# Binding the strand edge and adjoining surface of DVL-1

This site on the Dishevelled homolog DVL-1 poses a problem of mixed chemistry. An exposed strand edge offers backbone hydrogen bonds, a hydrophobic pocket lies beside it, and the adjoining surface is dotted with glycines that offer no side chain to grip. A binder has to replace the water on those polar groups while also covering the nonpolar ones.

Target sequence: GPLGSDHSLNIVTVTLNMERHHFLGISIVGQSNDRGDGGIYIGSIMKGGAVAADGRIEPGDMLLQVNDVNFENMSNDDAVRVLREIVSQTGPISLTVAKATD

Starting binder: NDEGLSPDEKRELRKIRIPELRARIRELGKKDGSPEEYARAIERIRRALNLGDMKVTIVDKPQ

The two are predicted to dock like this:
């Protein structure tokens, strides 16, 4: 289960240096209300953005953390606000995702 | 029709359907499309899976 590392859960951390691309180039899917208990998932990944250029993150991956911010209990609106804030800052962006199984 | 579900029922439905949502989004990602076309396609998948309390938002776009 989610309590151990001996299951098929695949968690990857990607650090994007953001020097060659000034945008992540993604959409997300998440809960539209304030409860945020459904998770945040990568939707589309757009050519020309940092995420596409890196290539390790894929549509359907679950977004767990970006830099020091945990996304596991965040609504769609809050996640977008935080992501846009992080992108507006200077410096690398570290994303931790749970890969979609299959 | 998801308008008739309690908060707990909606949460349980999400648990059951999220793996399918993720798989279908991954398959969709193998196709070219504009951000808006992607958003509409994901919205159709969301509706087909009765996940009416979720939405799709573009975070940012490359220039």
């Amino acid at each position: 289960g989610p309590l151990g590392s001996d299951h098929s859960l695949n968690i990857v951390t990607v650090t994007l240096n953001m020097e060659r691309h000034h945008f992540l180039g993604i959409s997300i899917v998440g809960q539209s209300n304030d409860r945020g208990d459904g998770g945040i998932y990568i939707g589309s990944i757009m050519k020309g953005g940092a995420v596409a250029a890196d290539g390790r993150i894929e549509p359907g991956d679950m977004l767990l953390q970006v830099n020091d911010v945990n996304f596991e209990n965040m609504s769609n609106d809050d996640a977008v606000r935080v992501l846009r804030e992080i992108v507006s800052q200077t410096g690398p962006i570290s994303l931790t995702v749970a890969k979609a199984t299959d | 029709n998801d308008e008739g579900l309690s908060p707990d029922e909606k949460r349980e439905l999400r648990k059951i359907r999220i793996p399918e949502l993720r798989a279908r989004i991954r398959e969709l990602g193998k196709k070219d499309g504009s951000p808006e076309e992607y958003a509409r396609a994901i919205e159709r998948i969301r509706r087909a899976l009765n996940l009416g309390d979720m939405k799709v938002t573009i975070v940012d776009k490359p220039q």

The 63-residue minibinder lays a strand along target residues I26 to G30, extends its tail toward target F23 and L24, and rests its helices near target Y41, G43 and G60. All structures are computed, and so is every verdict on whether binding rises, falls or holds. Each candidate carries replacements in the binder and is compared with the parent sequence, the best design up to that point.

## The strand and its polar surroundings

If R26N + T57I is introduced, the binder is predicted to bind the target less well. Binder R26 hydrogen-bonds to the backbone of target A100 and lies against D102, whereas the shorter asparagine bonds to the backbone of target P59. In the binder strand, isoleucine at 57 keeps the backbone pairing with target I28 and the contact with V80, but lacks the hydroxyl with which threonine bonds to target N76. Either polar loss could be responsible.

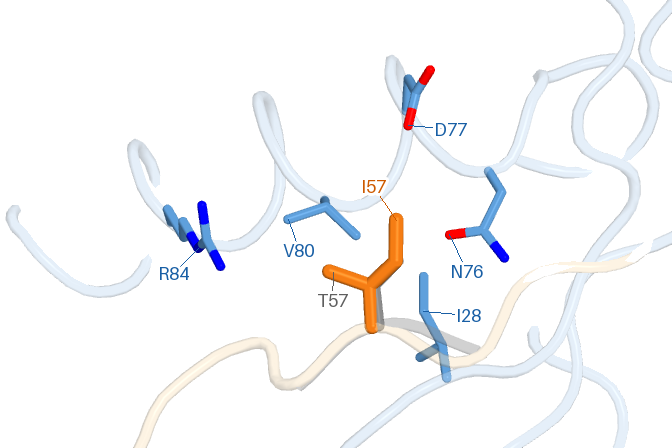
T57I beside target I28, N76, V80 and R84, with the old side chain in gray, the new one in orange and target residues in blue. The close-ups each come from a single predicted structure, whose polar contacts are dashed; some don't hold up in repeat predictions, and the text doesn't count them.

For K61E, in the binder's tail, predicted binding worsens. The lysine only grazes target F23 and M46, while the glutamate settles against M46. The added contact does not explain the decline, although a carboxylate may be a poor partner for a nonpolar methionine.

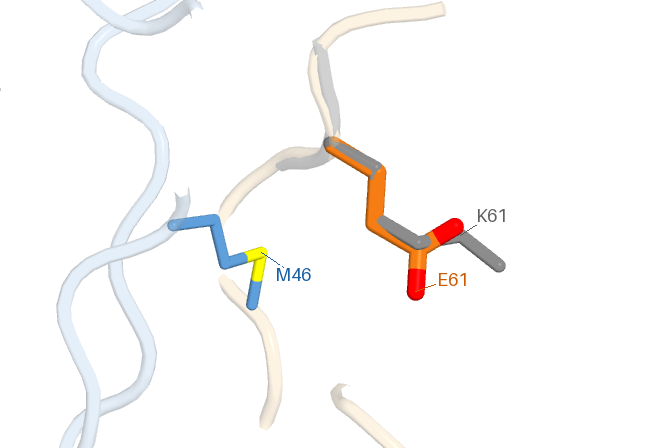
K61E next to target M46.

The candidate D32N + D53E is modelled as a far looser binder than the parent sequence. Neutralizing binder D32 removes its salt bridge to target K47. At the entrance to the binder strand, glutamate at 53 keeps the backbone pairing with target S32 but drops a further hydrogen bond to that serine. Binder P35, I42 and M54 also lose contacts, so the damage may extend beyond the replaced positions.

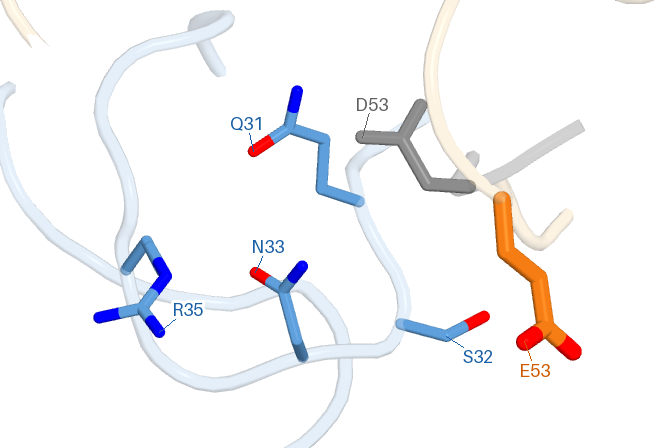
D53E near target Q31, S32, N33 and R35.

## Helix 1 and the surface around target G60

If R22M is made, the binder is expected to hold the target less tightly. From helix 1, R22 lies against target Y41 and A100 and hydrogen-bonds to the backbone of target G60, A98 and K99. Methionine fills the same area and adds contacts with target D61 and M62, but cannot donate those bonds. This single replacement suggests that nonpolar contact here does not make up for a guanidinium group that satisfies backbone carbonyls.

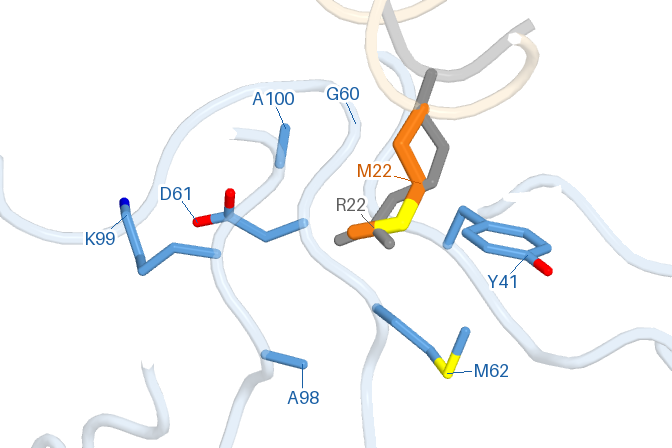
R22M among target Y41, G60, M62, A98, K99 and A100.

With R22L + G29A, predicted binding worsens sharply. The complex cannot be modelled reliably, so the new contacts are unknown. Leucine lacks the arginine's hydrogen-bond donors, and alanine adds a methyl group where binder G29 just brushes target P59. Lost bonds and crowding are both plausible causes.

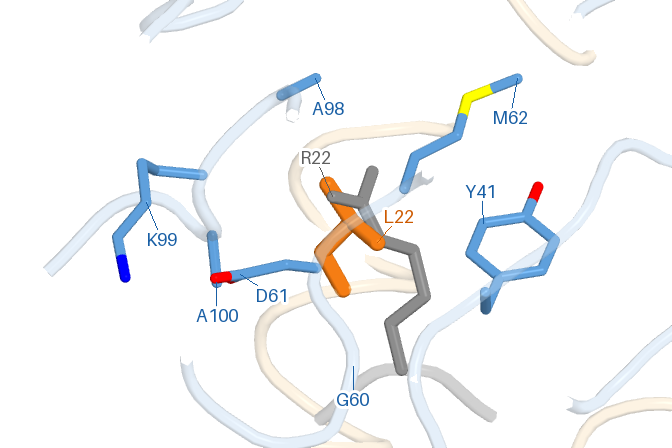
R22L at the site formed by target Y41, G60, A98 and A100.

R22A + P35A likewise gives a far weaker predicted binder, again without a dependable binding arrangement. Alanine at 22 gives up both the reach and the polar tip of arginine. P35A removes the ring that binder helix 2 rests against target M46. The result fits a need for R22, but the share due to the proline is unknown.

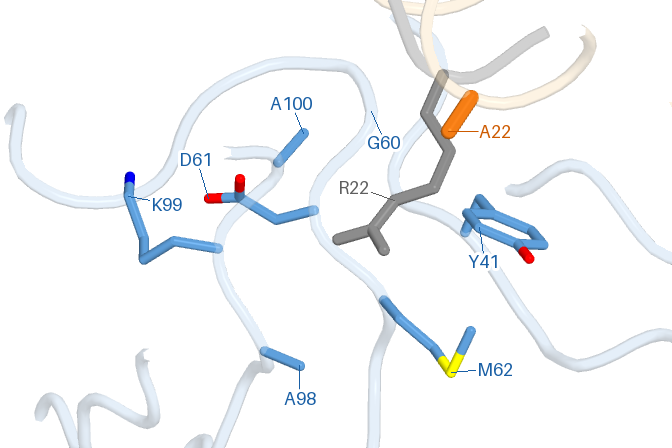
R22A with target Y41, G60, A98 and K99.

If I25S is made, predicted binding declines. Binder I25 covers target G43, P59 and G60 from helix 1, and the small, polar serine only skims that patch. Binder R22 also loses its bond to target K99, and binder I42 and M54 lose contacts. A bulky aliphatic group probably fills the space over the glycines and helps seat its neighbors.

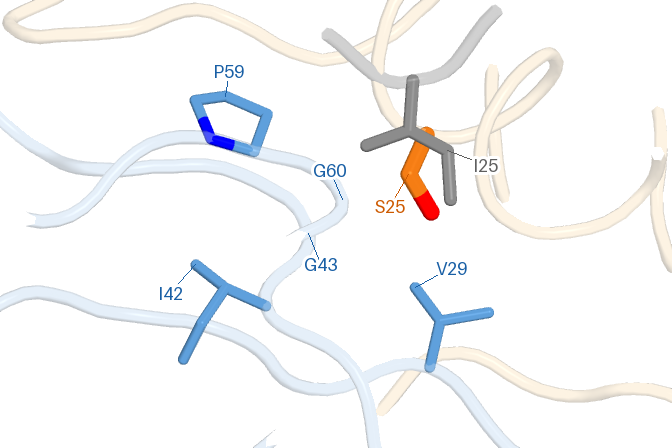
I25S facing target V29, G43, P59 and G60.

## The tail and the helical face

For G29A + V59I, computed binding falls steeply, and the binder's placement becomes uncertain. In the parent sequence, binder V59 sits in the pocket of target I26, I28 and L83, while its backbone bonds to target I26 and R84. Isoleucine may overfill that pocket. However, G29A also appears in an earlier candidate that could not be placed, so the valine's importance remains unresolved.

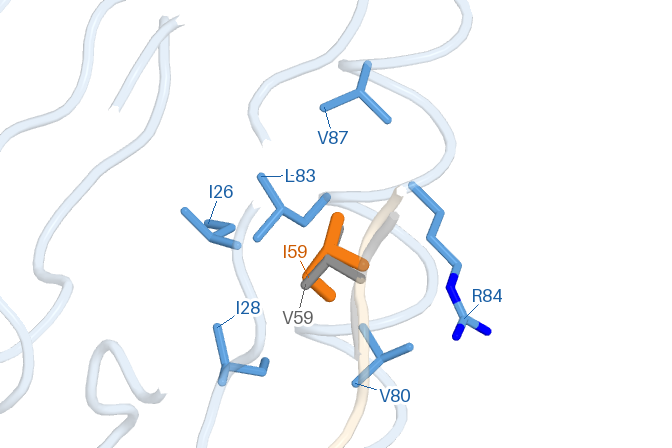
V59I in the pocket lined by target I26, I28, V80 and L83.

The candidate I25L + K31E is a tighter predicted binder and becomes the parent sequence. Leucine covers the same target G43, P59 and G60 as isoleucine, and binder loop position 31 has no lasting contact with the target as either residue. Binder M54 gains contact with target V29, while binder P62 leaves target G25. Leucine's greater preference for helices or the change in charge could help, but the contacts offer no clear explanation.

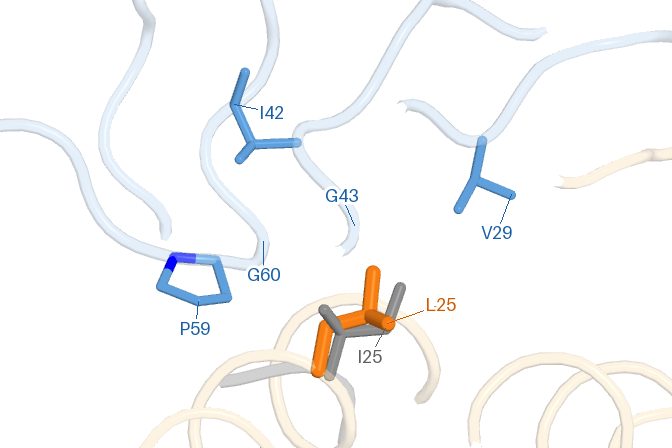
I25L over target V29, G43, P59 and G60.

If I42G + D60Q is introduced, the binder is predicted to bind much more weakly. Glycine removes the contact between binder I42 and target G43 and may destabilize helix 2. Binder D60 hydrogen-bonds to the backbone of target L24 and G25, whereas glutamine keeps only a contact with target F23. Backbone NH groups in such a loop suit a carboxylate, so losing the aspartate is a plausible cause, though it is not tested alone.

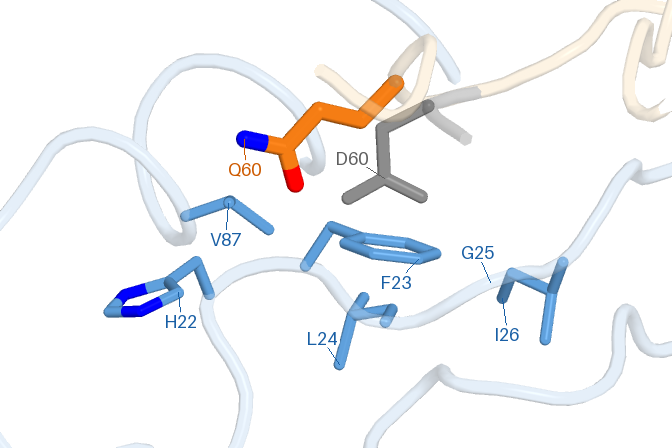
D60Q beside target F23, L24, G25 and I26.

With Y38K, predicted binding improves, and the replacement is carried forward. Both side chains extend from binder helix 2 to lie against target S44, and no new salt bridge appears. A flexible, charged side chain may suit this polar spot better than an aromatic ring, but the unchanged contacts do not establish why.

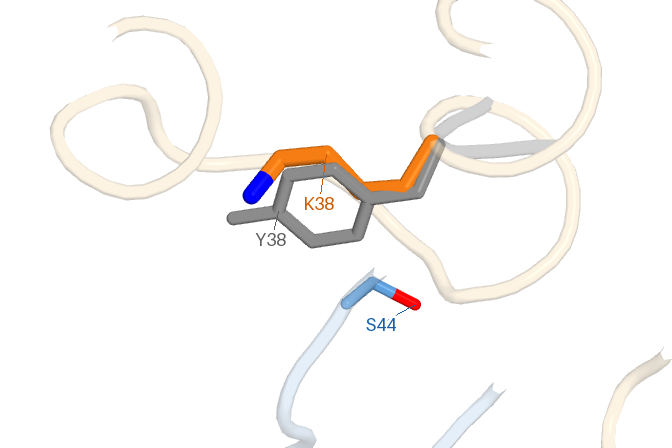
Y38K against target S44.

P19A + K61G is also modelled as tighter than the parent sequence, and both replacements are kept. Binder position 19 stays clear of the target, and glycine at 61 only brushes target F23 and M46, as lysine does. Binder I58 even loses its contact with target M46. The benefit may be conformational, since alanine restores a backbone NH within helix 1 and glycine lets the tail bend more freely.

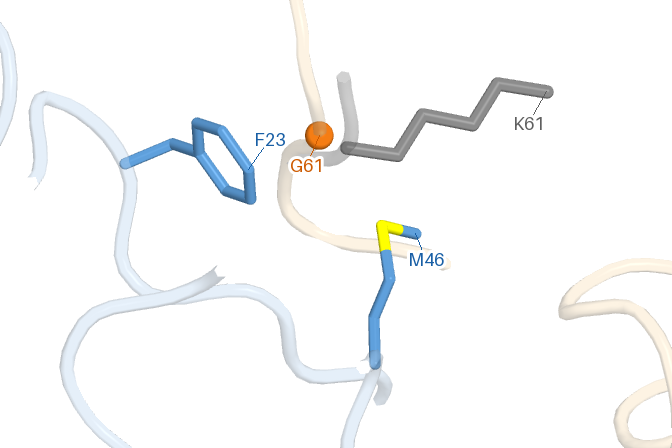
K61G near target F23 and M46.

If L21A + K38R is made, the binder is expected to bind far less well. Alanine loses the light contact of binder L21 with target V29, and arginine at 38 lies against target M46 instead of S44. Binder P35 and I42 lose their contacts, and binder R26 loses its bond to target A100. Both helices appear to be disturbed, whether by the smaller residue at 21 or the redirected one at 38.

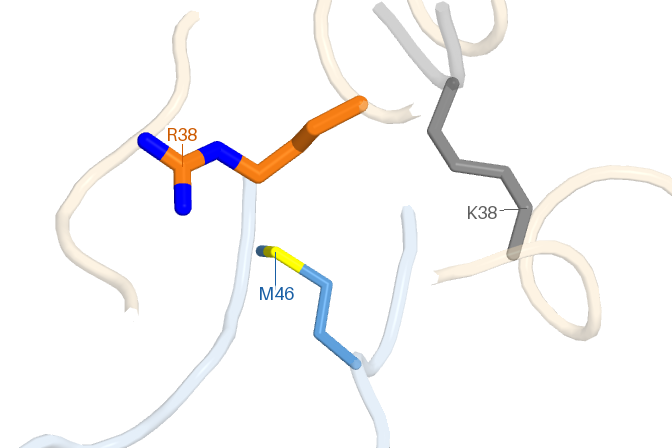
K38R near target M46, with the old binder overlaid on the new pose.

## Around target V29 and along the strand

For M54S, predicted binding drops substantially. Binder M54 reaches from the strand across target V29, G30, Q31 and Y41. Serine only grazes the target strand and no longer reaches Y41. Because this replacement stands alone, it gives good reason to infer that this shallow surface needs a long, nonpolar side chain.

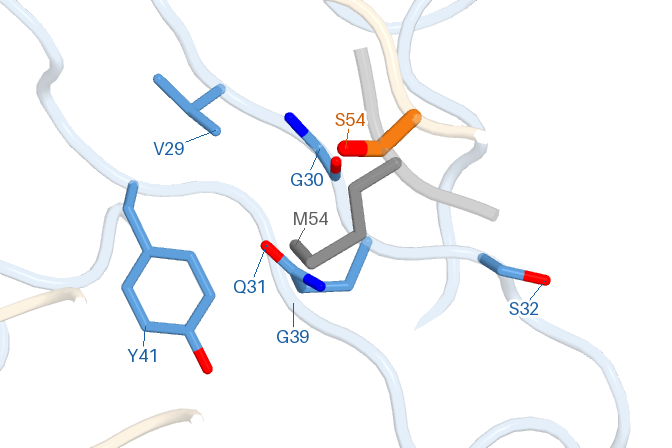
M54S beside target V29, G30, Q31 and Y41.

The candidate L21F + R22Y is a much looser predicted binder than the parent sequence. Phenylalanine makes firmer contact with target V29. Tyrosine still meets target Y41 and G60, but the arginine's hydrogen bonds to the target backbone are gone, as is the contact of binder K38 with target S44. This agrees with the other replacements of R22, although the phenylalanine may also contribute.

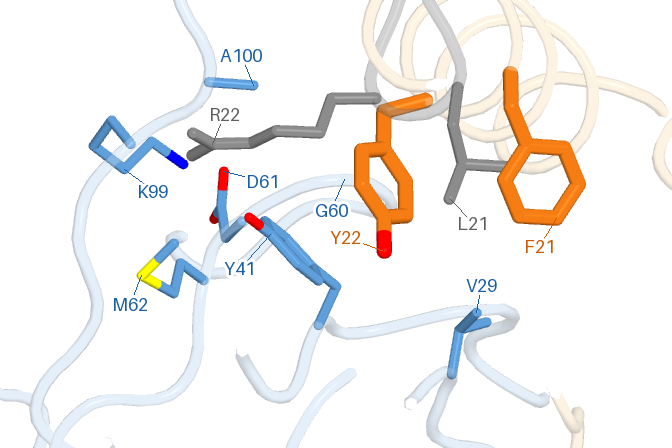
L21F + R22Y with target V29, Y41, G60, K99 and A100.

If I58L is made, the binder is predicted to bind about equally well, and the parent sequence stays unchanged. Binder position 58 bonds to target R84 through its backbone, which both residues can do. The neighboring binder V56 loses contact with target V29 at no evident cost.

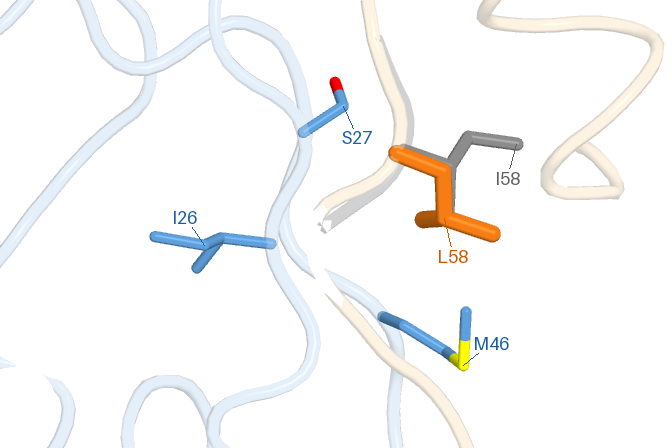
I58L alongside target I26, S27 and M46.

## The assembled interface

The best design carries P19A + I25L + K31E + Y38K + K61G. Its modelled interface is confident, and it is predicted to bind far better than the starting binder.

Final binder: NDEGLSPDEKRELRKIRIAELRARLRELGKEDGSPEEKARAIERIRRALNLGDMKVTIVDGPQ

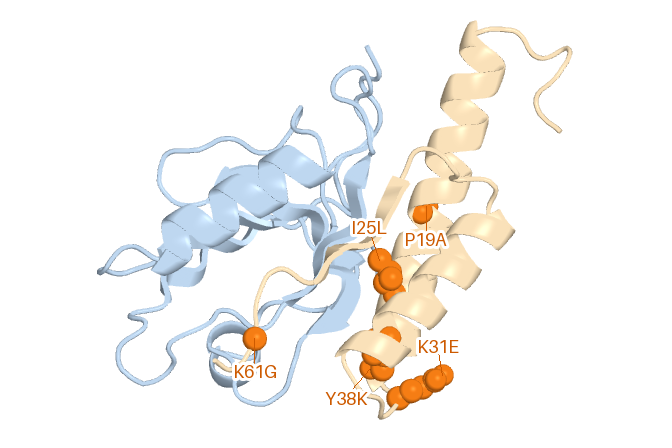
The final complex, with the target in pale blue, the binder in pale orange and side chains that differ from the start as orange spheres.

## What this target asks of a binder

The predictions favor a strand paired with target I26 to S32 and supported by helices covering the adjoining surface. The clearest side-chain preferences are arginine at binder 22 for the backbone of target G60, A98 and K99, methionine at 54 across target V29 and Y41, and a bulky aliphatic residue at 25 over target G43, P59 and G60. Lysine is preferred to tyrosine at 38, while 58 accepts either isoleucine or leucine.

Other preferences rest on paired replacements and are less certain. The models favor keeping binder D60 at the target's L24 and G25 backbone, V59 in the hydrophobic pocket, T57 beside target N76, R26 near target A100 and I42 over target G43. The same caution applies to keeping binder L21, G29, D32, P35 and D53, and to the individual value of A19, E31 and G61.

The predictions argue against serine at binder 25 or 54, glutamate at 61, and trading the hydrogen bonds of R22 for more nonpolar contact.